Student: The target is odorant binding protein 33 from Cylas formicarius, and the binder is a nanobody.

Target sequence: MKTTILVCTVLLGYVVAAPQYTAEYFKVHQECQADSKYLISDMTVFQELEYEKKKPSEVKIPSNFNDHMFCMYNKLGIVDDKGKINESVAVDKLKSFFEKPSSSATIVAECSASASASTGAAAVSGAFYFCLLESFA

Starting nanobody: QVQLQESGGGLVQAGGSLRLSCAASGFISGIQATGWYRQAPGKEREFVAAISKGGDTDYADSVKGRFTISRDNAKNTVYLQMNSLKPEDTAVYYCAALEAPGDKYSEYWGQGTQVTVSS

Modelled complex:
Amino acid sequence: MKTTILVCTVLLGYVVAAPQYTAEYFKVHQECQADSKYLISDMTVFQELEYEKKKPSEVKIPSNFNDHMFCMYNKLGIVDDKGKINESVAVDKLKSFFEKPSSSATIVAECSASASASTGAAAVSGAFYFCLLESFA
Amino acid sequence: QVQLQESGGGLVQAGGSLRLSCAASGFISGIQATGWYRQAPGKEREFVAAISKGGDTDYADSVKGRFTISRDNAKNTVYLQMNSLKPEDTAVYYCAALEAPGDKYSEYWGQGTQVTVSS
Repeated sequence: MKTTILVCTVLLGYVVAAPQYTAEYFKVHQECQADSKYLISDMTVFQELEYEKKKPSEVKIPSNFNDHMFCMYNKLGIVDDKGKINESVAVDKLKSFFEKPSSSATIVAECSASASASTGAAAVSGAFYFCLLESFA
Repeated sequence: QVQLQESGGGLVQAGGSLRLSCAASGFISGIQATGWYRQAPGKEREFVAAISKGGDTDYADSVKGRFTISRDNAKNTVYLQMNSLKPEDTAVYYCAALEAPGDKYSEYWGQGTQVTVSS
């Protein structure tokens, strides 16, 4: 009976250093989770990467992680079926995720260039995610 | 943990209105988005509407202009105002929340509330 009081007390002055998801991102996440090809069954991977700020080398990355990120970014219009990144859409859809949203265009351009060296839409999507992750809030 | 409790479902005539409520309790400060989904018998669960922590909203095309999602932060409650109801809106409506901080990066679902629209 103690955890509820602790949560309330912590949250009055607490600033959560975490990406700010949009309603559309939430919707797309649910759509991708409904398909077993794209389902991430253990979401601790995102907690470790996005909240605990662990290096990817320290995290157990699910084998379908790139497929999941492709499903997300494709449904958001960020990555097409051929792996081409639409940078202006990426800025629009993802700027609330970054610690410095005003730098979104620079961050997206740099990560787009680096991720586009990958072969295939899933690999591009995963590479894009991990590059952007370094700049998430 | 986050707990979600839906209410407000029921039987209504076509053209009528209902307001669904989704009351959240527990570790609610970490909720990034809250949404409504629905599932009719023999069909897959489908998205209806969502509202983010920042207040932006999204709607399925089939409900745009008829349904409105809103939030009362003082009551930790998300509402779905459903107007101009049609028989095809008949379904179990589920509230879902995405929580980020804490031990798990998890999705939470309510138990569902039945909406039945008679012709």

Where do they meet?

Tutor: The site spans the target's P19 to T22 loop and helical surfaces that include F26, K27, Q30, M43, Q47 and Y51. Numbering is sequential along each chain, with no antibody scheme. All structures and effects on binding here are computed, not measured.

Student: How would you rate P101→G as a change to the nanobody?

Tutor: Beneficial, most likely. In CDR3, the proline rests against target Y51, whereas the glycine makes a backbone hydrogen bond to target Q47. Removing proline's ring may free the backbone to reach that partner. This mutant becomes the working design.

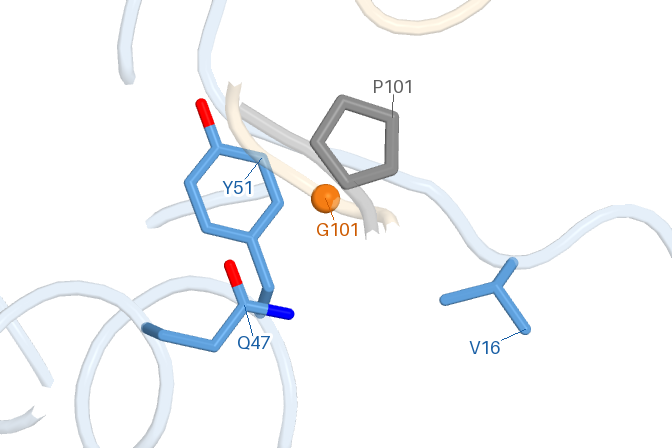
P101→G near target V16, Q47 and Y51, with the old side chain in gray, the new in orange and target residues in blue. Each close-up shows one of several predicted models, with close polar atoms joined by dashes; a bond that most other predictions lack is treated as absent in the text.

Student: If D56→E + G102→R were made, would binding suffer?

Tutor: No, it is predicted to hold steady. In CDR2, E56 keeps the hydrogen bond to target A23's backbone, but packs against A23 instead of T22. In CDR3, R102 keeps its backbone bond to target Q47, adds a hydrogen bond to Y51's backbone and touches E52. This pair alone cannot separate their effects, and neither change is kept.

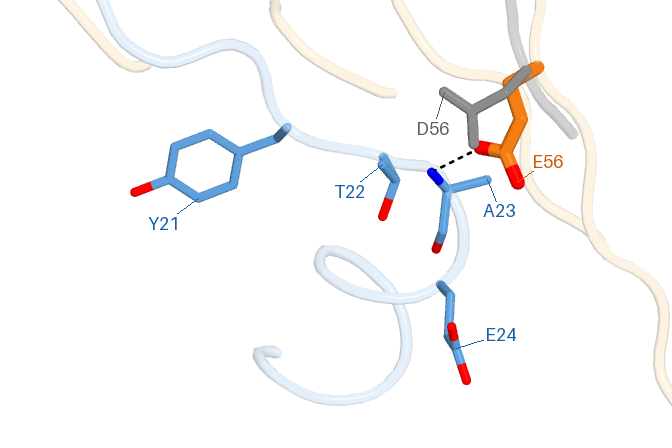
D56→E beside target Y21, T22, A23 and E24.

Student: Would the L98→M + G101→Q mutant bind less well than the working design?

Tutor: Yes, far less well by prediction, so it is set aside. In CDR3, M98 retains leucine's contacts with target Y21 and F26 and adds H29. However, Q101 loses the backbone bond to target Q47, and binder Y105 comes away from target Y51. The loop may be seated less well, though either change could be responsible.

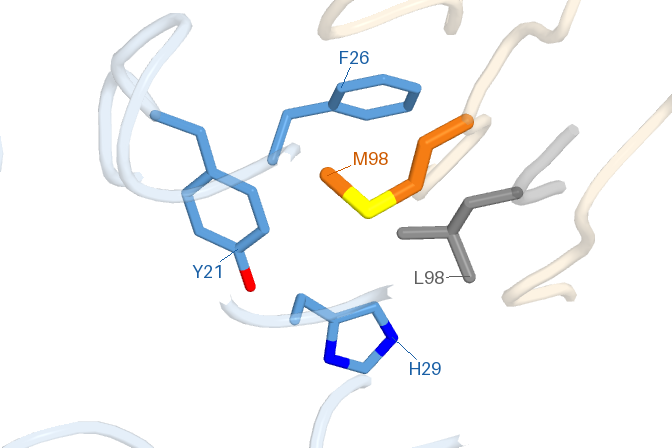
L98→M with target Y21, F26 and H29.

Student: Is D58→W affinity-enhancing, affinity-reducing or affinity-neutral?

Tutor: Strongly affinity-reducing in the model. D58, in CDR2, forms a salt bridge with target K27 and lies against A23 and E24. The mutant cannot be placed reliably, so its contacts are unknown. Lost charge and added bulk are both plausible causes. D58 stays.

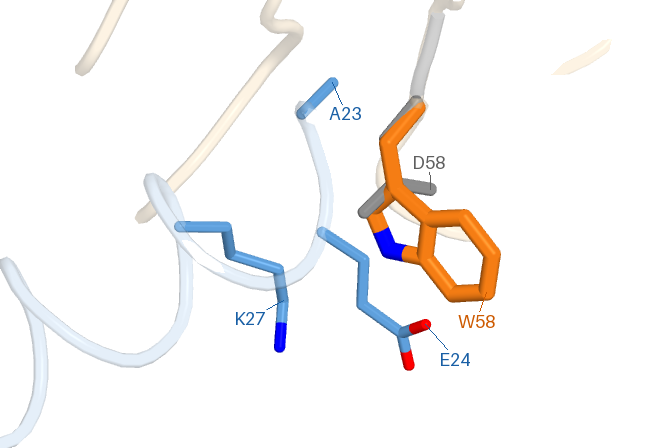
D58→W with target A23, E24 and K27.

Student: Should T57→W + Y105→I be avoided?

Tutor: Yes, predicted binding drops sharply. Binder position 57 only grazes target A23 with either residue. Y105, in CDR3, hydrogen-bonds to target Y21 and nestles among Y21, M43, F46 and Y51. Isoleucine touches M43, F46 and Q47 but loses both target tyrosines, and binder D58 also leaves target E24. I suspect the missing ring and hydroxyl, although that change is not isolated.

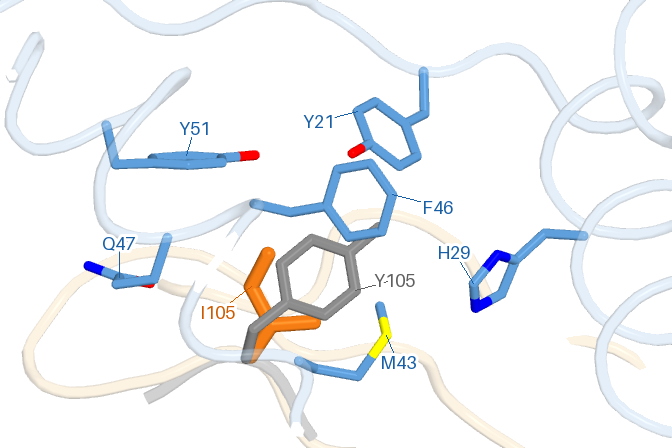
Y105→I among target Y21, H29, M43, F46, Q47 and Y51.

Student: What is your best estimate for A50→L: does it strengthen, weaken or preserve binding?

Tutor: It weakens it greatly, by this estimate. The methyl group of A50, in CDR2, sits against target A23 and F26. With leucine, no dependable binding arrangement emerges, which suggests there is little spare room. The alanine is retained.

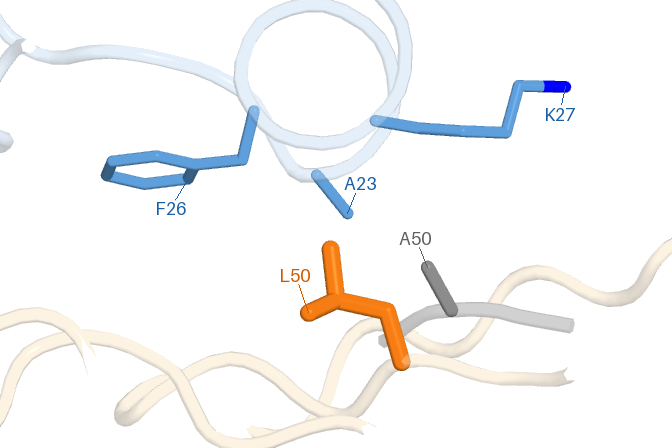
A50→L near target A23, F26 and K27.

Student: How does L98→F rate?

Tutor: Harmful, most likely, so leucine stays. Phenylalanine keeps target Y21 and F26 and also reaches H29 and M43. Binder S52 gains contact with target A23, and binder Y105 a hydrogen bond to target E50. These gains do not explain the decline, and they show that more contacts need not mean a better fit.

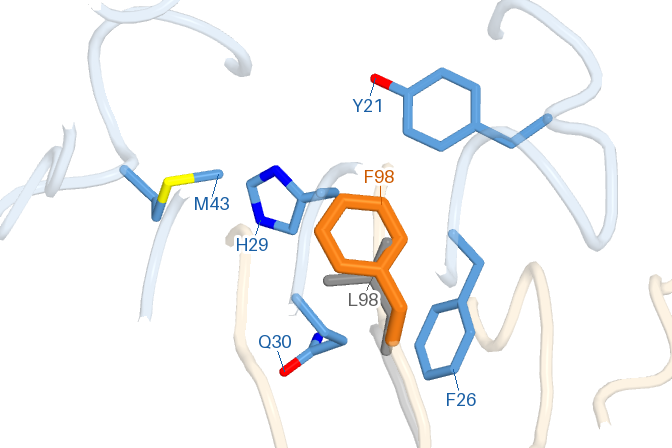
L98→F among target Y21, F26, H29, Q30 and M43.

Student: Would binding suffer with Q32→I + G35→Y?

Tutor: Yes, it is expected to suffer badly. Both positions are in CDR1, where Q32 skims target P19, Y21 and Y51, and G35 just reaches target F26. The mutant's placement is too uncertain to read contacts from. A tyrosine may not fit where glycine sits, but the changes cannot be judged separately. Both are dropped.

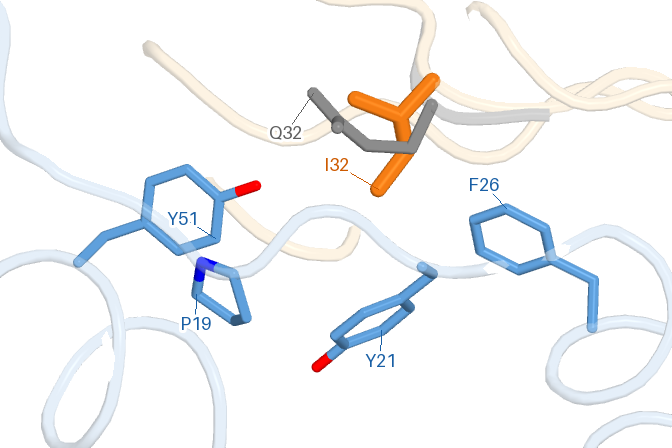
Q32→I with target P19, Y21, F26 and Y51.

Student: Would A50→I + G54→L bind less well than the working design?

Tutor: Yes, less well in the prediction, and it is not kept. Within CDR2, I50 holds target A23 but loses F26, while L54 reaches target Q20 where glycine has no steady partner. The nanobody shifts: its Q32 meets target F26 and its S52 meets target A23. Meanwhile its D58 leaves target E24, its L98 leaves target Y21, and its G102 loses the backbone bond to target Q47. Added bulk at either position may displace the whole binding face.

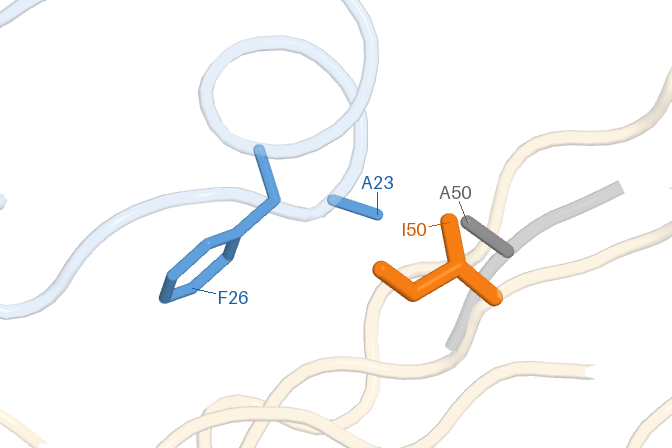
A50→I beside target A23 and F26.

Student: How would you categorise the effect of A96→Y on affinity?

Tutor: Affinity-reducing, by a large computed margin. A96, at the base of CDR3, makes only glancing contact with target F26. The tyrosine mutant yields no trustworthy complex, perhaps because the ring crowds its surroundings. A light contact does not necessarily mark a space to fill, and A96 remains.

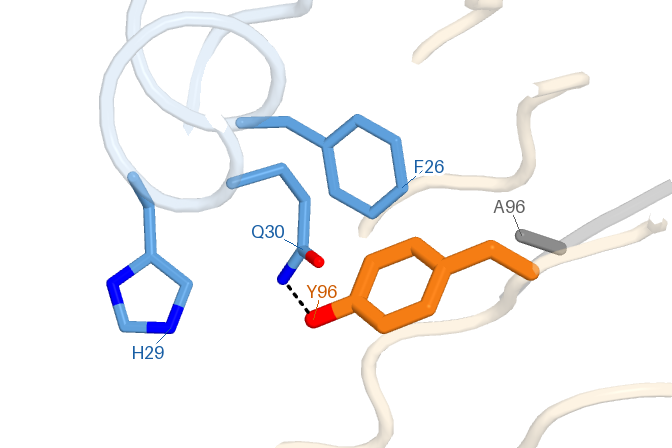
A96→Y near target F26, H29 and Q30.

Student: Is A50→Y a change to avoid?

Tutor: Yes, modelled binding falls steeply. Alanine fits against target A23 and F26, whereas tyrosine leaves the nanobody without a convincing placement. Together with the leucine and isoleucine mutants, this suggests that binder position 50 needs a small side chain.

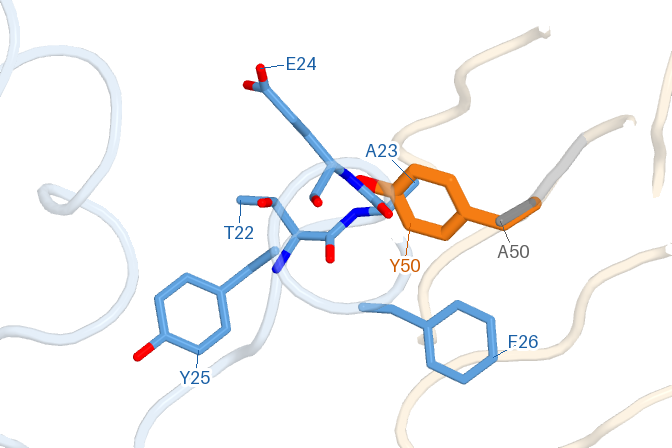
A50→Y, with the mutant laid onto the earlier design's pose, beside target T22, A23, E24, Y25 and F26.

Student: Would you expect G101→M to strengthen, weaken or preserve binding?

Tutor: Weaken it severely, by this estimate, so glycine stays. Methionine leans on target Y51, as the starting proline does, but gives up the backbone hydrogen bond to target Q47. Loop shape seems to matter more here than hydrophobic contact, which would also fit the earlier mutant containing Q101.

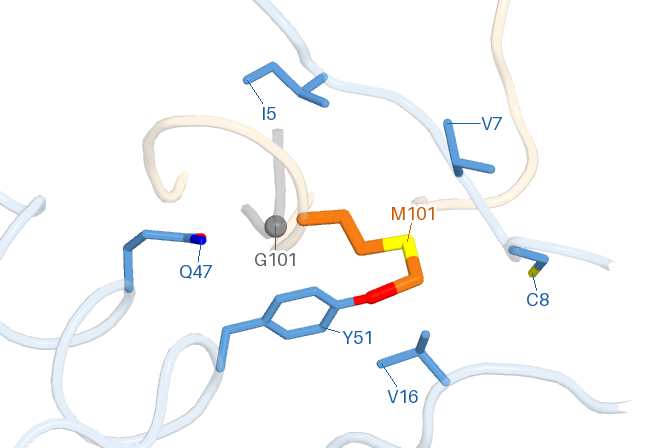
G101→M with target I5, V7, C8, V16, Q47 and Y51.

Student: What rating would you give D58→A?

Tutor: Very harmful, most likely. Alanine still touches target A23 but loses E24 and the salt bridge to K27. Binder A50 also loses target A23, and binder G102 its backbone bond to target Q47. Since small and large uncharged replacements both fare badly, the carboxylate probably matters in itself. D58 is kept.

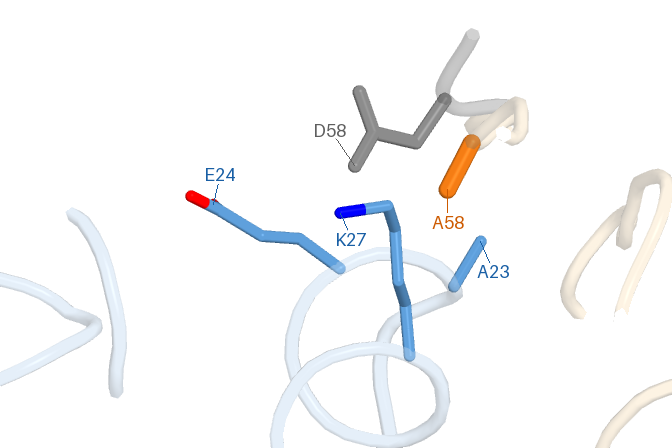
D58→A beside target A23, E24 and K27.

Student: If G35→V were made, would binding suffer?

Tutor: Yes, heavily, according to the prediction. Binder G35 only brushes target F26, yet with valine the complex cannot be modelled with confidence. This position may have no room for a side chain, which could also account for the earlier mutant containing Y35. Glycine remains.

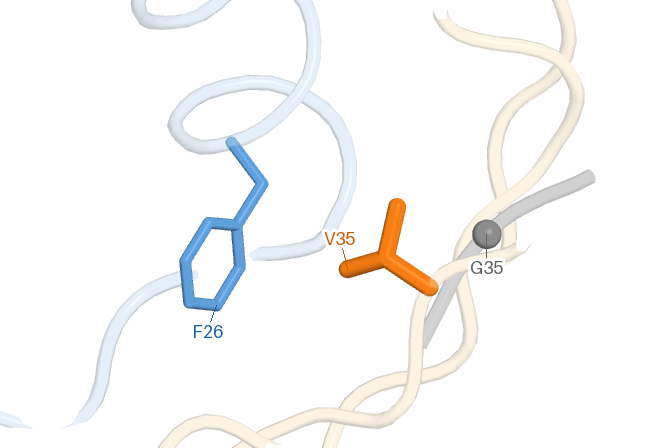
G35→V next to target F26.

Student: Would the S106→W mutant bind less well than the working design?

Tutor: Yes, it is computed to bind much less well and is discarded. In CDR3, tryptophan turns serine's faint contact with target M43 into real packing. Across the interface, however, binder A50 loses target A23 and binder D58 loses target E24. Accommodating the ring may come at the expense of CDR2's fit.

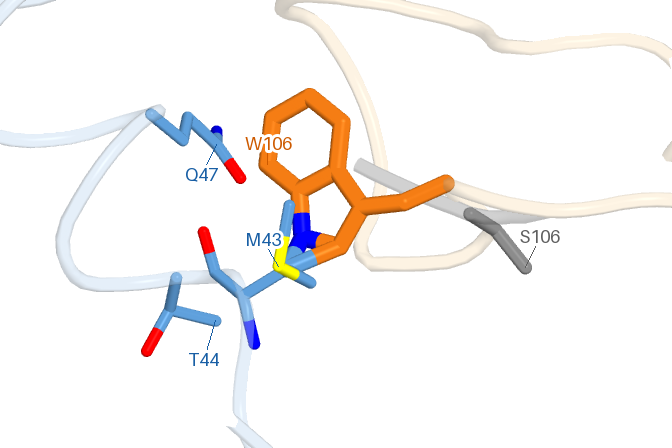
S106→W near target M43, T44 and Q47.

Student: Is G102→R on its own affinity-enhancing, affinity-reducing or affinity-neutral?

Tutor: Strongly affinity-enhancing in the model, and it joins the working design. Arginine preserves glycine's backbone bond to target Q47, while adding a hydrogen bond to target Y51's backbone and packing against that residue. Its long chain and hydrogen-bond-donating tip seem suited to doing both. Since the same change gives no net gain alongside D56→E, that glutamate probably offsets the benefit.

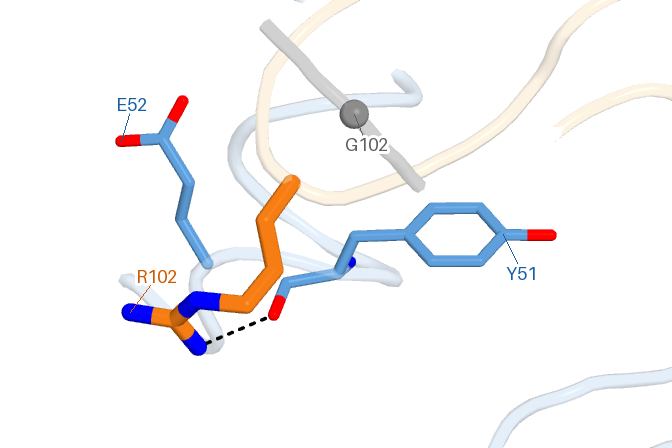
G102→R, with the old binder laid onto the new pose, beside target Y51 and E52.

Student: Should G101→S + K104→D be avoided?

Tutor: No, it boosts predicted binding, and both changes are carried forward. With R102 present, binder position 101 only grazes target Q47 and Y51, as either glycine or serine. Binder position 104 likewise just brushes target Q47 before and after. The contacts do not explain the gain. CDR3's shape or charge may be involved, but neither change can be credited alone.

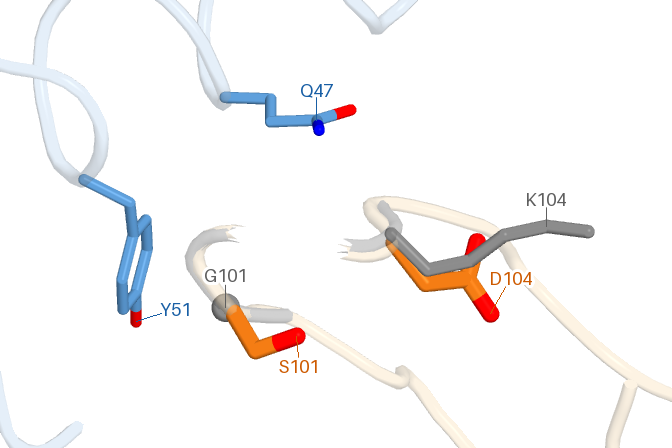
G101→S + K104→D with target Q47 and Y51.

Student: Which design comes out best overall?

Tutor: The one carrying P101→S + G102→R + K104→D relative to the start. It is predicted to bind far better than the starting nanobody, and its interface is modelled with confidence.

Final sequence: QVQLQESGGGLVQAGGSLRLSCAASGFISGIQATGWYRQAPGKEREFVAAISKGGDTDYADSVKGRFTISRDNAKNTVYLQMNSLKPEDTAVYYCAALEASRDDYSEYWGQGTQVTVSS

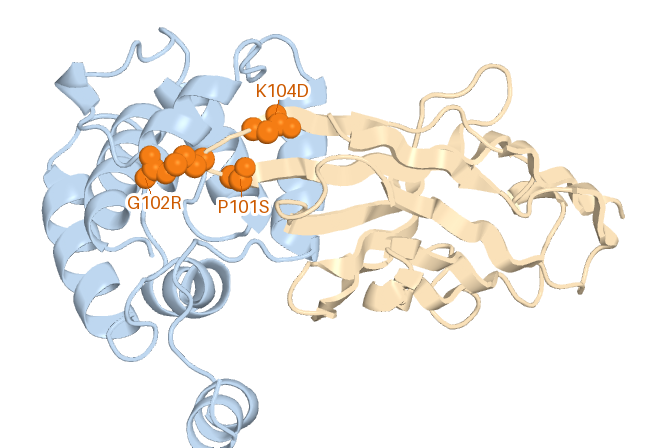
The whole final complex, with the target in pale blue, the binder in pale orange and the side chains that differ from the start as orange spheres.

Student: So what does this target want from a binder?

Tutor: The predictions favor a close fit around the target's aromatic residues. Binder A33, Y37, A50 and L98 surround target F26, with alanine preferred at 50 and leucine at 98. A tyrosine at binder 105 spans target Y21, M43, F46, Q47 and Y51 while hydrogen-bonding to Y21.

They also favor specific polar partners: binder D58 for the salt bridge with target K27, binder D56 for target A23's backbone, and binder R102 for target Q47 and Y51. Binder E107 hydrogen-bonds to target Q30, though no mutant tests it. At binder 101, they favor a small residue, either glycine or serine paired with D104.

What they disfavor is removing the acid at binder 58, placing a long side chain at 101, or adding bulk at 35, 50, 96 or 106. Keeping those small residues small appears to let CDR2 and CDR3 sit against the target together.